The site on this DUF2325 domain-containing protein posed a problem of mixed chemistry. Its helices presented aliphatic and aromatic side chains next to an aspartate, while the neighboring loops combined aromatic rings with polar and charged groups. A nanobody had to cover the nonpolar surface without leaving those groups stripped of water and short of partners.

The target sequence was: MSVLVIGADEITPIRAVLHDLGAKKIEHWDARNENRVNRKPIPCDTECIVMLTSFLNHNTMKKIKNEAKKRKIPLVCAKRSVSCVYCEYCKIFNLNKEFSCYKG

The starting nanobody was: QVQLVESGGGVVQPGRSLRLSCAASGFEYLTLYSGWYRQAPGKQRELVASITYVGGTTYYADSVKGRFTISRDNSKNTMYLQMNSLKPEDTAVYYCAKSAIVSYYDLARVWGQGTQVTVSS

Folding the sequences together gives this model.
């Protein structure tokens, strides 16, 4: 599965979680410059988008949601934490969960 | 905090079988991934077999498909690698690895110390 992560400047723990959930290709668009995020087309091979909501403004999130809906790509909205990404990813793909995504 | 201990390695003739065990101890909240890796002399460590615990997906390297089987016993917190029809090119140090969520922000990747498998006539 090819995953595009949008948001945050560093995603090393989140990249590890997604890999362990079965993602084979993980591309990251950091959100330090929202104009770059807004101008890039979503790659044609993207099969899932993970949007790290704490690092994106409302208009950028709306654009990403609309593009995901148009292309019928699963969209995972999460805070930048391993627990939150795990929980939200599992919800979207209807996978088992054994751990709270917010606080243990 | 999580510790992994491999066992079951040894010296065997080609065509024979070995079963490796990886016992986990210590505190963890949630395991996401377990895998077996190997490293032959002068080569990079390579993934041999793995389990992604969410969804129950297994992976095997092409060089071991049909000969090796990864399995787990959750009641003993132990993972296994059944290695059948062993070949000299399977000679390596075998390492188990685990990824687990250990806090809200943190995932830990943990390795065992390795167990030697030698296949020679």
């Amino acid at each position: 599965m090819s995953v595009l992560v949008i948001g945050a400047d560093e995603i090393t723990p989140i990249r590890a979680v997604l890999h362990d959930l079965g993602a084979k290709k993980i591309e990251h668009w950091d959100a330090r410059n929202e104009n770059r995020v807004n101008r890039k087309p979503i790659p044609c091979d993207t099969e899932c988008i993970v949007m790290l909501t704490s690092f994106l403004n409302h208009n950028t999130m709306k654009k990403i949601k609309n593009e995901a809906k148009k292309r019928k790509i699963p969209l995972v909205c999460a805070k930048r934490s391993v627990s939150c990404v795990y929980c939200e990813y599992c919800k979207i793909f209807n996978l088992n969960k054994e751990f709270s995504c917010y606080k243990g | 905090q999580v510790q992994l201990v491999e066992s079951g390695g040894g010296v065997v003739q080609p065509g024979r079988s070995l079963r490796l065990s990886c016992a986990a101890s210590g505190f963890e909240y949630l395991t996401l991934y377990s895998g077996w890796y190997r490293q032959a002399p002068g080569k990079q460590r390579e993934l041999v077999a793995s389990i992604t615990y969410v969804g129950g997906t297994t992976y095997y390297a092409d060089s071991v498909k049909g000969r090796f089987t990864i399995s787990r016993d959750n009641s003993k917190n132990t993972m296994y690698l059944q290695m059948n029809s062993l070949k000299p090119e399977d000679t390596a140090v075998y390492y188990c690895a685990k990824s687990a969520i250990v806090s809200y922000y943190d995932l830990a990747r943990v390795w065992g110390q390795g167990t030697q498998v030698t296949v020679s006539s």

All structures and binding outcomes here were computed, and none was checked by experiment. Residues were numbered sequentially along each chain, without an antibody numbering scheme. Every replacement was made in the nanobody, and each step was compared with the baseline, the best design up to that point.

The first step was Val54→Ile + Ser99→Ile. Val54, in CDR2, had rested against target Leu21, Tyr86, Cys90 and Leu95, while Ser99, in CDR3, had hydrogen-bonded to target Asp20. Predicted affinity fell, and the variant could not be placed reliably on the target. Crowding at position 54 or loss of the hydroxyl at 99 could have been responsible.

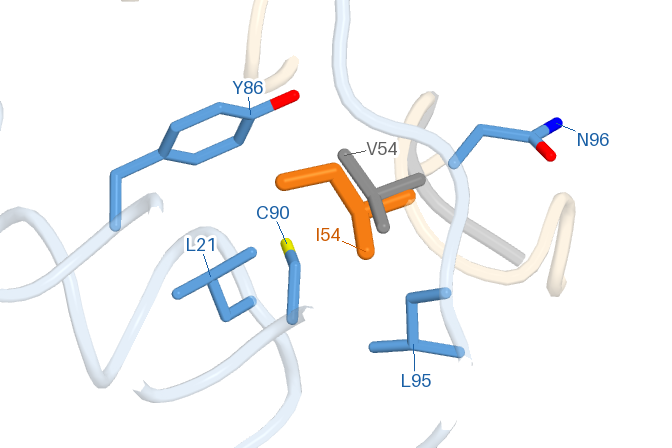
Val54→Ile is overlaid on the earlier pose near target Leu21, Tyr86, Cys90 and Leu95, with the old side chain gray, the new one orange and target residues blue. In every panel, a dashed line is a polar contact in that particular model; the description keeps to bonds found in a majority of the models.

Ser99→Asn + Asp106→Trp changed the same partner of target Asp20, along with a CDR3 aspartate that only grazed target Val82. Computed binding went down, with no dependable structure to inspect. Asparagine can donate hydrogen bonds, but its longer reach may have been unsuitable, or the bulky tryptophan may have disturbed the loop.

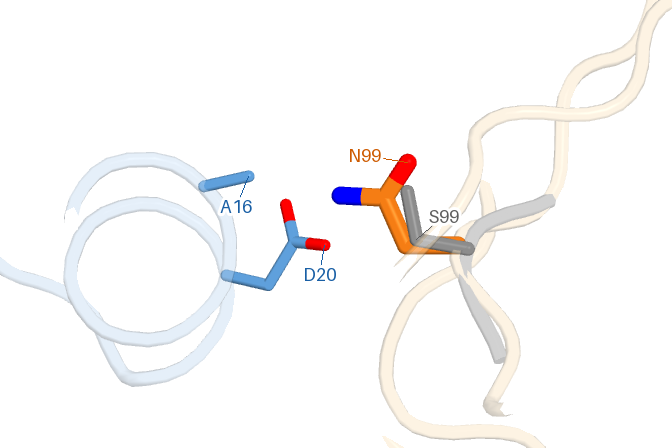
Ser99→Asn is overlaid on the earlier pose beside target Ala16 and Asp20.

Ser99→Arg altered only the serine bonded to target Asp20. The variant was expected to be a weaker binder, and its pose was uncertain. Although arginine could in principle pair with the aspartate, a long side chain probably fitted poorly where a short one had already reached it.

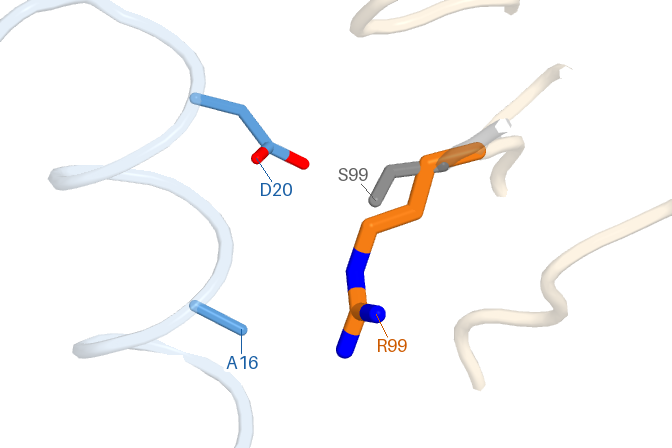
Ser99→Arg is shown with target Ala16 and Asp20.

Next came Thr52→Val + Tyr105→Ala. Thr52, in CDR2, had lightly brushed target Asp20, Leu21 and Gly22, and Tyr105, in CDR3, had lain against target Ser81. Predicted affinity dropped, and no trustworthy complex emerged. Removing the ring was a plausible cause, though its effect could not be separated from losing the threonine hydroxyl.

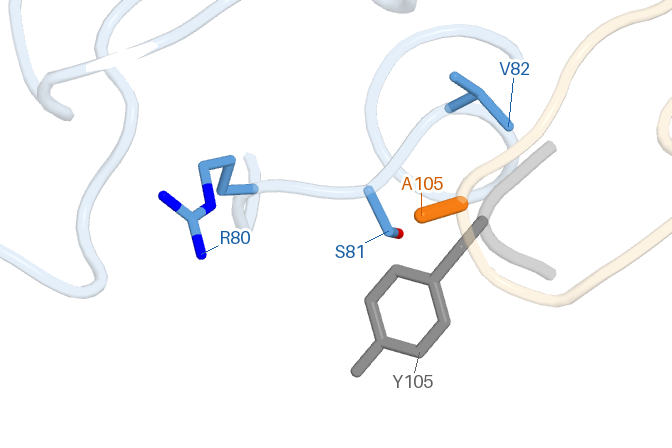
Tyr105→Ala appears beside target Arg80, Ser81 and Val82.

Tyr104→Val replaced a CDR3 residue whose side chain met target Ser81, Ser83 and Tyr102, and whose backbone hydrogen-bonded to the backbone of target Val82 and Ser83. Computed binding declined. The new contacts could not be assigned, but valine was probably too short to cover the same surface.

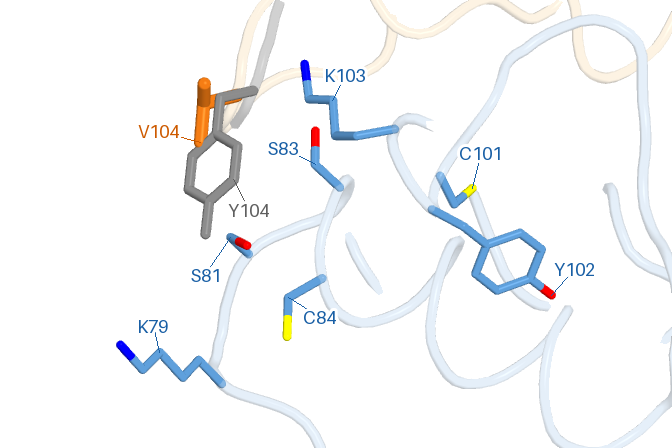
Tyr104→Val is drawn among target Ser81, Ser83, Tyr102 and Lys103.

Leu30→Ile exchanged isomers in CDR1, where the leucine had touched target Tyr86 and Phe99. Predicted affinity rose, and this variant became the baseline. Isoleucine met the same aromatic residues, so the contacts did not explain the gain. Branching closer to the backbone may have improved the fit or steadied the loop.

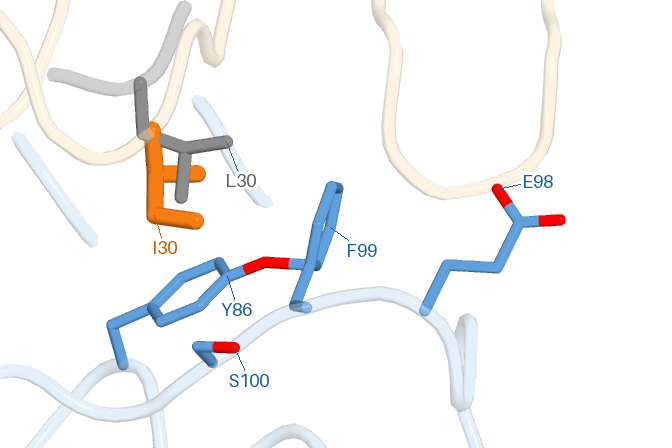
Leu30→Ile is shown near target Tyr86 and Phe99.

Leu107→Val shortened a CDR3 side chain that had leaned on Ala16 and Val17 in a target helix. Computed binding went down sharply, and the model gave no reliable placement. Valine preserved the nonpolar character, which suggested that reach mattered at this position as well.

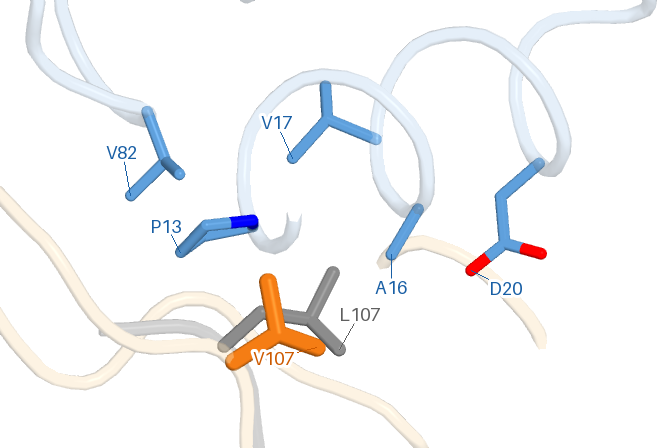
Leu107→Val appears with target Pro13, Ala16, Val17 and Val82.

Leu32→Thr put a hydroxyl into CDR1 where leucine had contacted target Val17, Asp20 and Tyr86. Predicted affinity was essentially unchanged, and the baseline kept Leu32. Threonine stayed against target Asp20 and Tyr86 and hydrogen-bonded to the aspartate, but no longer covered Val17. The polar gain seemed to offset the nonpolar loss.

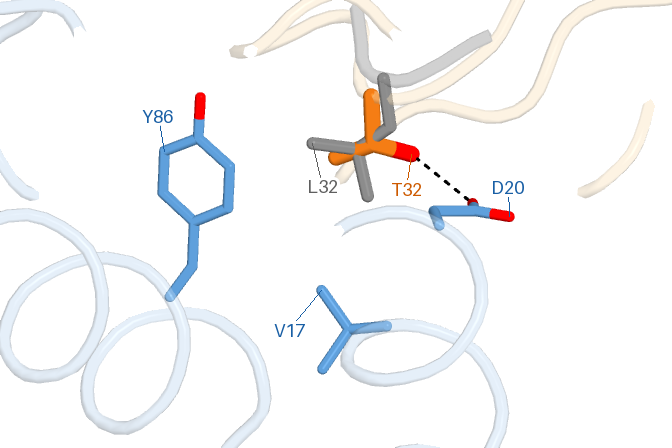
Leu32→Thr is drawn with target Val17, Asp20 and Tyr86.

Tyr104→Gln followed. In this baseline the tyrosine lay against target Ser81, Ser83, Tyr102 and Gly104, with its backbone still paired to target Val82 and Ser83. The result was a weaker predicted binder without a well-defined pose. A flexible amide was presumably a poor substitute for a broad, rigid ring.

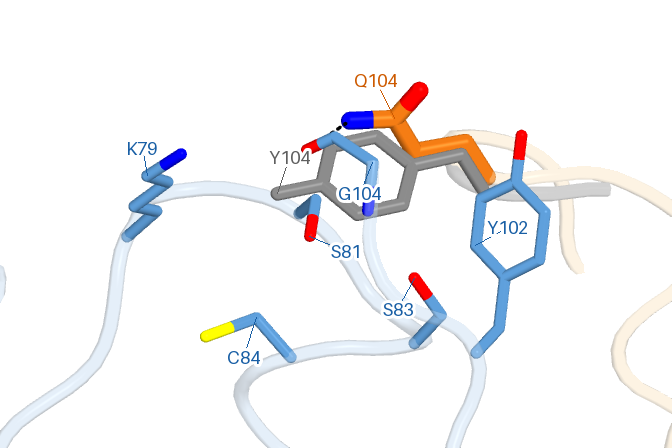
Tyr104→Gln is shown among target Ser81, Ser83, Tyr102 and Gly104.

Tyr33→Arg + Leu107→Phe changed CDR1 and CDR3 together. Tyr33 had touched target Asp20 in the starting design but had no consistent partner in the baseline, while Leu107 sat on target Ala16 and Val17. Predicted affinity rose greatly, and both replacements were carried forward.

Arg33 lay against target Asp20 and formed a salt bridge with it, and Phe107 kept the leucine's partners. Binder Ile30 now reached target Tyr102, and binder Ile101 reached target Val17 and Ser83. Meanwhile, binder Ser99 and Arg109 gave up their hydrogen bond and salt bridge to target Asp20, and binder Tyr29 left target Tyr102. A better-placed charge and fuller nonpolar packing were both plausible contributors, but neither replacement was tested alone.

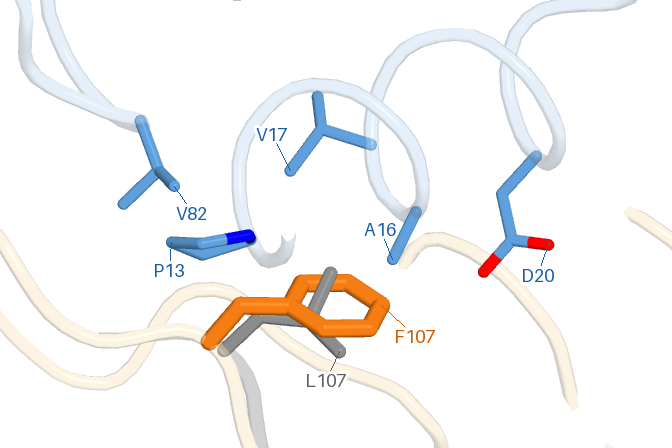
Leu107→Phe appears beside target Pro13, Ala16, Val17 and Asp20.

Tyr104→Glu acted on a tyrosine that now contacted target Ser81, Ser83, Tyr102, Lys103 and Gly104, and had added a backbone hydrogen bond to Ser81. Computed binding fell steeply. Glutamate retained the backbone pairing with target Val82 and Ser83, but packed only against Ser81, and binder Ile30 and Ile101 both lost target Tyr102, although Ile30 picked up target Cys101. The ring had apparently helped hold this target loop against the nanobody.

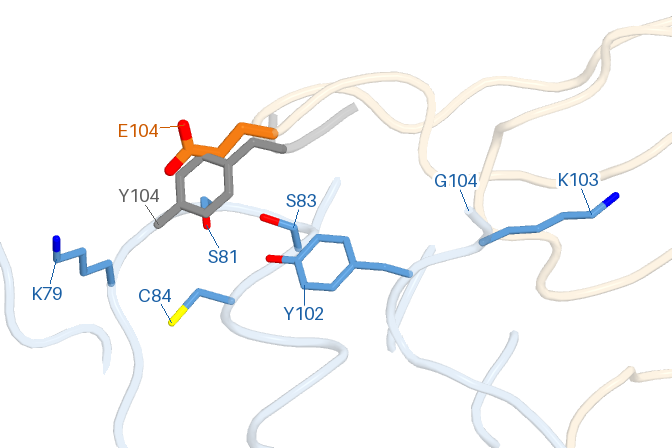
Tyr104→Glu is drawn with target Ser81, Ser83, Tyr102 and Lys103.

Glu28→Thr removed a negative charge from a CDR1 position that only skimmed target Tyr102. This design was expected to be a stronger binder and became the baseline. Threonine made equally little contact, and binder Tyr104 ceased packing against target Ser83, so the interface offered no clear explanation. An effect on loop shape or overall charge was possible.

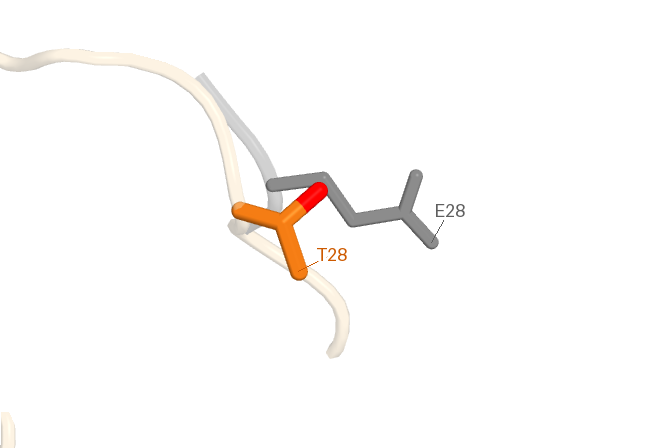
Glu28→Thr is shown with no target residue close enough to be drawn.

Tyr105→Met exchanged the ring resting on target Ser81 for a flexible thioether chain. Predicted affinity dropped markedly, and no credible pose was obtained. The loss was large for so modest a contact, suggesting that the tyrosine also supported the conformation of CDR3.

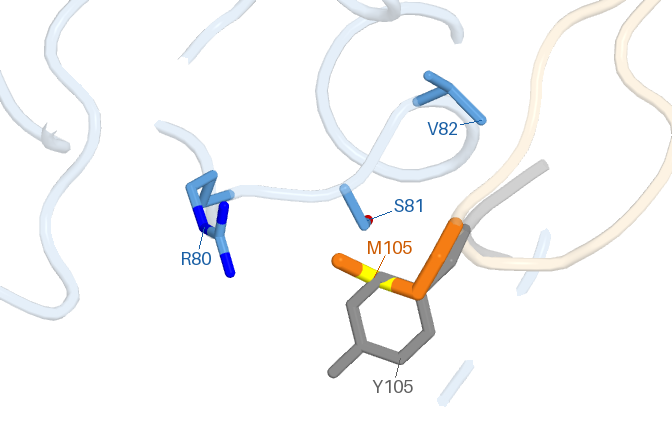
Tyr105→Met appears near target Arg80, Ser81 and Val82.

Ser103→Asp introduced a charge at a CDR3 position in glancing contact with target Val82, Ser83 and Tyr102. Computed binding went down by a wide margin. The aspartate itself hardly met the target, but binder Ile101 lost target Val17 and Ser83, and binder Tyr104 lost its backbone bond to target Ser81 while regaining contact with Ser83. The cost probably came through a shift in these neighbors.

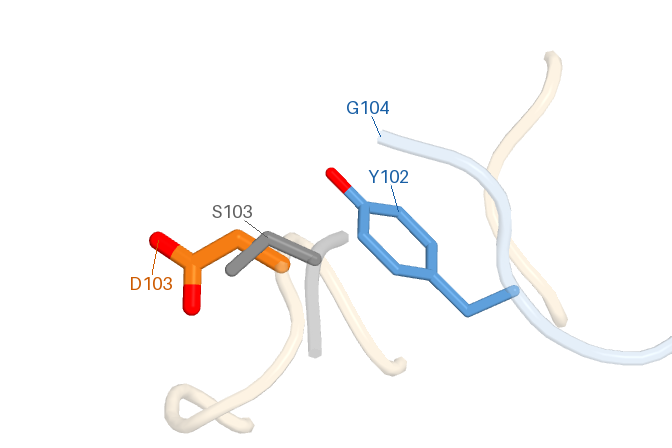
Ser103→Asp is drawn beside target Tyr102 and Gly104.

The next step was Tyr53→Asp + Tyr105→Val. Tyr53, in CDR2, had hydrogen-bonded to target Glu98, and Tyr105 had covered target Ser81. A much weaker binder was predicted, with its position on the target unresolved. Aspartate may have repelled the glutamate, and valine lacked the ring at 105, so either change could have accounted for the result.

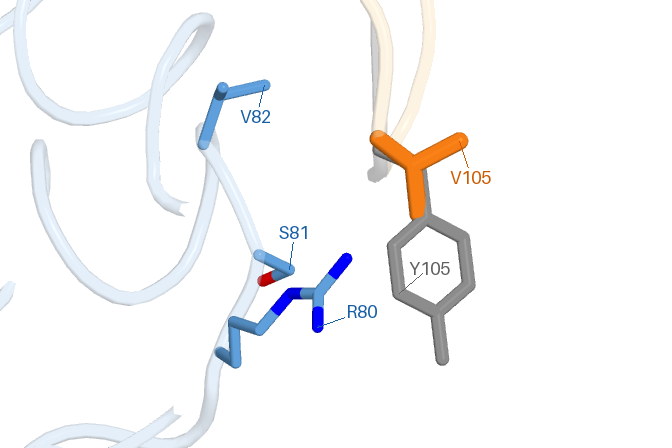
Tyr105→Val is shown with target Arg80, Ser81 and Val82.

Tyr104→Thr + Asp106→Ile replaced the ring lying on target Ser81, Tyr102, Lys103 and Gly104, together with the aspartate at the fringe of target Val82. Predicted affinity fell heavily. Thr104 kept only the backbone pairing with target Val82 and Ser83, Ile106 remained peripheral, and binder Ile101 lost target Tyr102. This matched the other losses of the ring, though the isoleucine may have contributed.

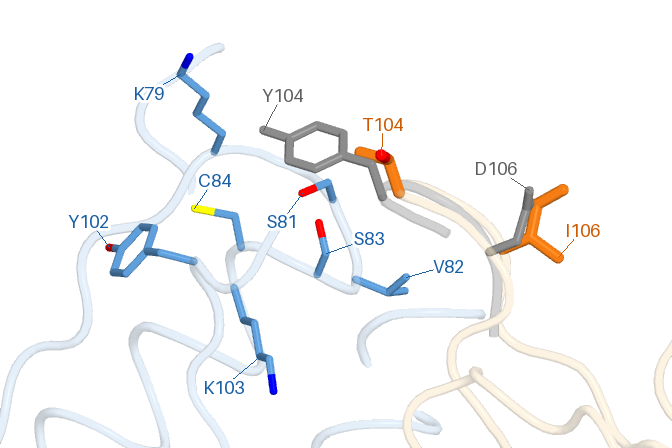
Tyr104→Thr + Asp106→Ile appears among target Ser81, Val82, Ser83 and Tyr102.

Tyr104→Trp + Phe107→Val enlarged that same ring and shrank the side chain on target Ala16 and Val17. Computed binding went far down. Tryptophan kept the backbone pairing and touched target Ser81, Ser83 and Lys103, but not Tyr102 or Gly104. Val107 met target Val82 in place of its former partners, and binder Ile101 lost target Val17. Valine at 107 had already been costly alone, so the step could not establish whether tryptophan was tolerated.

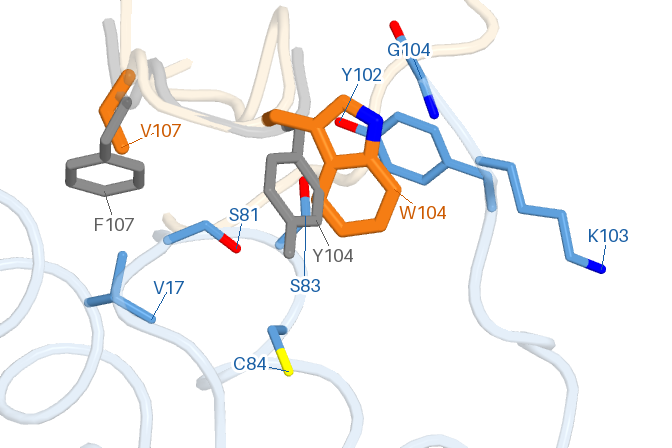
Tyr104→Trp + Phe107→Val is drawn with target Val17, Ser81, Ser83, Tyr102 and Lys103.

Ser99→Gly + Tyr105→Ala trimmed a serine by then only marginally in contact with target Asp20, and the tyrosine on target Ser81. The variant was expected to bind much more weakly. Gly99 stayed marginal, and Ala105 merely brushed target Pro13 and Val82. Binder Ile101 lost target Ser83 and Tyr102, while binder Tyr104 moved its backbone bond from target Ser81 to Ser83 and packed there. A new hydrogen bond from binder Arg33 to the backbone of target His19 evidently did not compensate. The missing ring or the flexible glycine may have loosened CDR3.

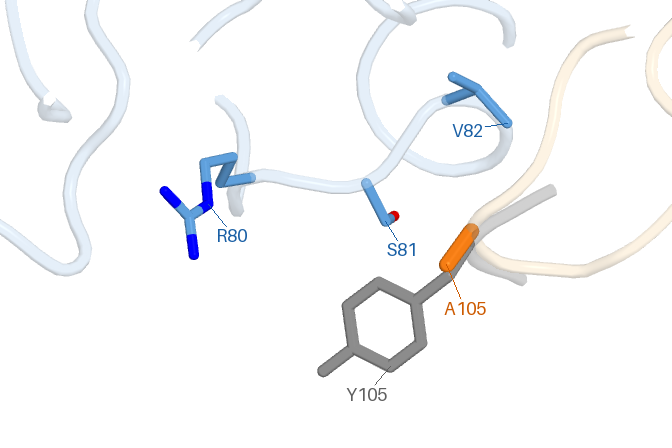
Tyr105→Ala is shown near target Arg80, Ser81 and Val82.

Ile30→Met lengthened the side chain nestled against target Tyr86, Phe99 and Tyr102. Predicted affinity fell substantially. Methionine kept all those partners and added target Ser83, so the contacts did not account for the drop. Given that isoleucine had also outperformed leucine, a compact, β-branched shape seemed more useful here than extra reach.

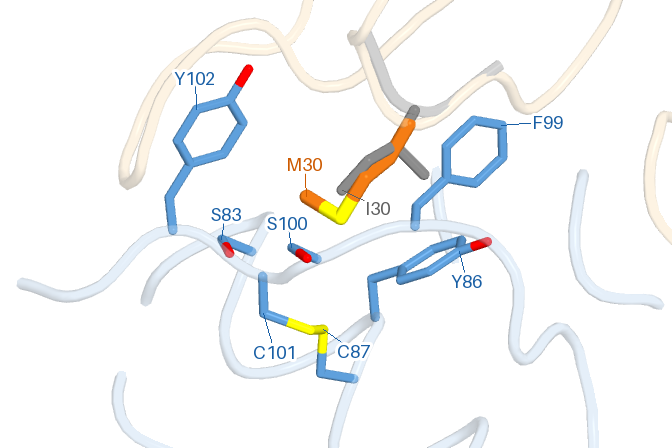
Ile30→Met appears among target Ser83, Tyr86, Phe99 and Tyr102.

The best design in the series carried Glu28→Thr + Leu30→Ile + Tyr33→Arg + Leu107→Phe. Its predicted affinity was far above that of the starting nanobody, and its interface was modelled with confidence.

Its sequence was: QVQLVESGGGVVQPGRSLRLSCAASGFTYITLRSGWYRQAPGKQRELVASITYVGGTTYYADSVKGRFTISRDNSKNTMYLQMNSLKPEDTAVYYCAKSAIVSYYDFARVWGQGTQVTVSS

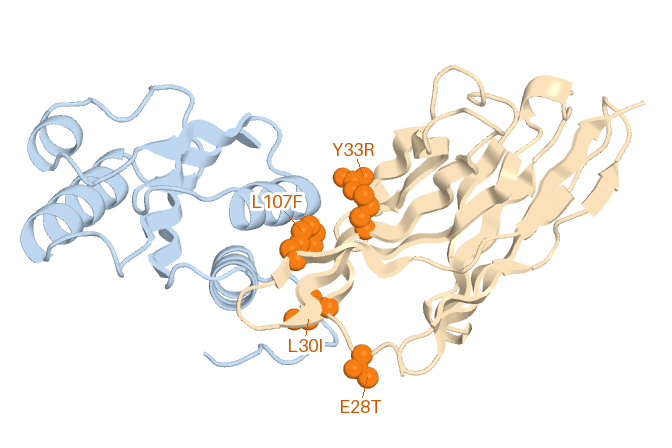
The whole final complex is shown with the target pale blue, the nanobody pale orange and the side chains that differ from the start as orange spheres.

Overall, the predictions favored a closely fitted nonpolar surface with a positive partner for target Asp20. In CDR1, that meant isoleucine at 30 against the target's aromatic cluster, and either leucine or threonine at 32. Arg33 supplied the salt bridge and Phe107 covered target Ala16 and Val17, a benefit established only for the pair. Binder Ile101 spanned target Val17, Val82, Ser83, Tyr86 and Tyr102, binder Val54 met target Leu21 and Leu95, and binder Tyr53 hydrogen-bonded to target Glu98, although none of these was varied alone.

In CDR3, the models preferred tyrosine at both 104 and 105. Tyr104 combined backbone pairing with broad contact across the target's loops, and the pairing alone did not sustain predicted affinity. The computed results argued against nonaromatic residues at those positions, valine at 107, methionine at 30 and arginine at 99. Even positions with little direct contact mattered: serine was favored over aspartate at 103, and threonine over glutamate at 28.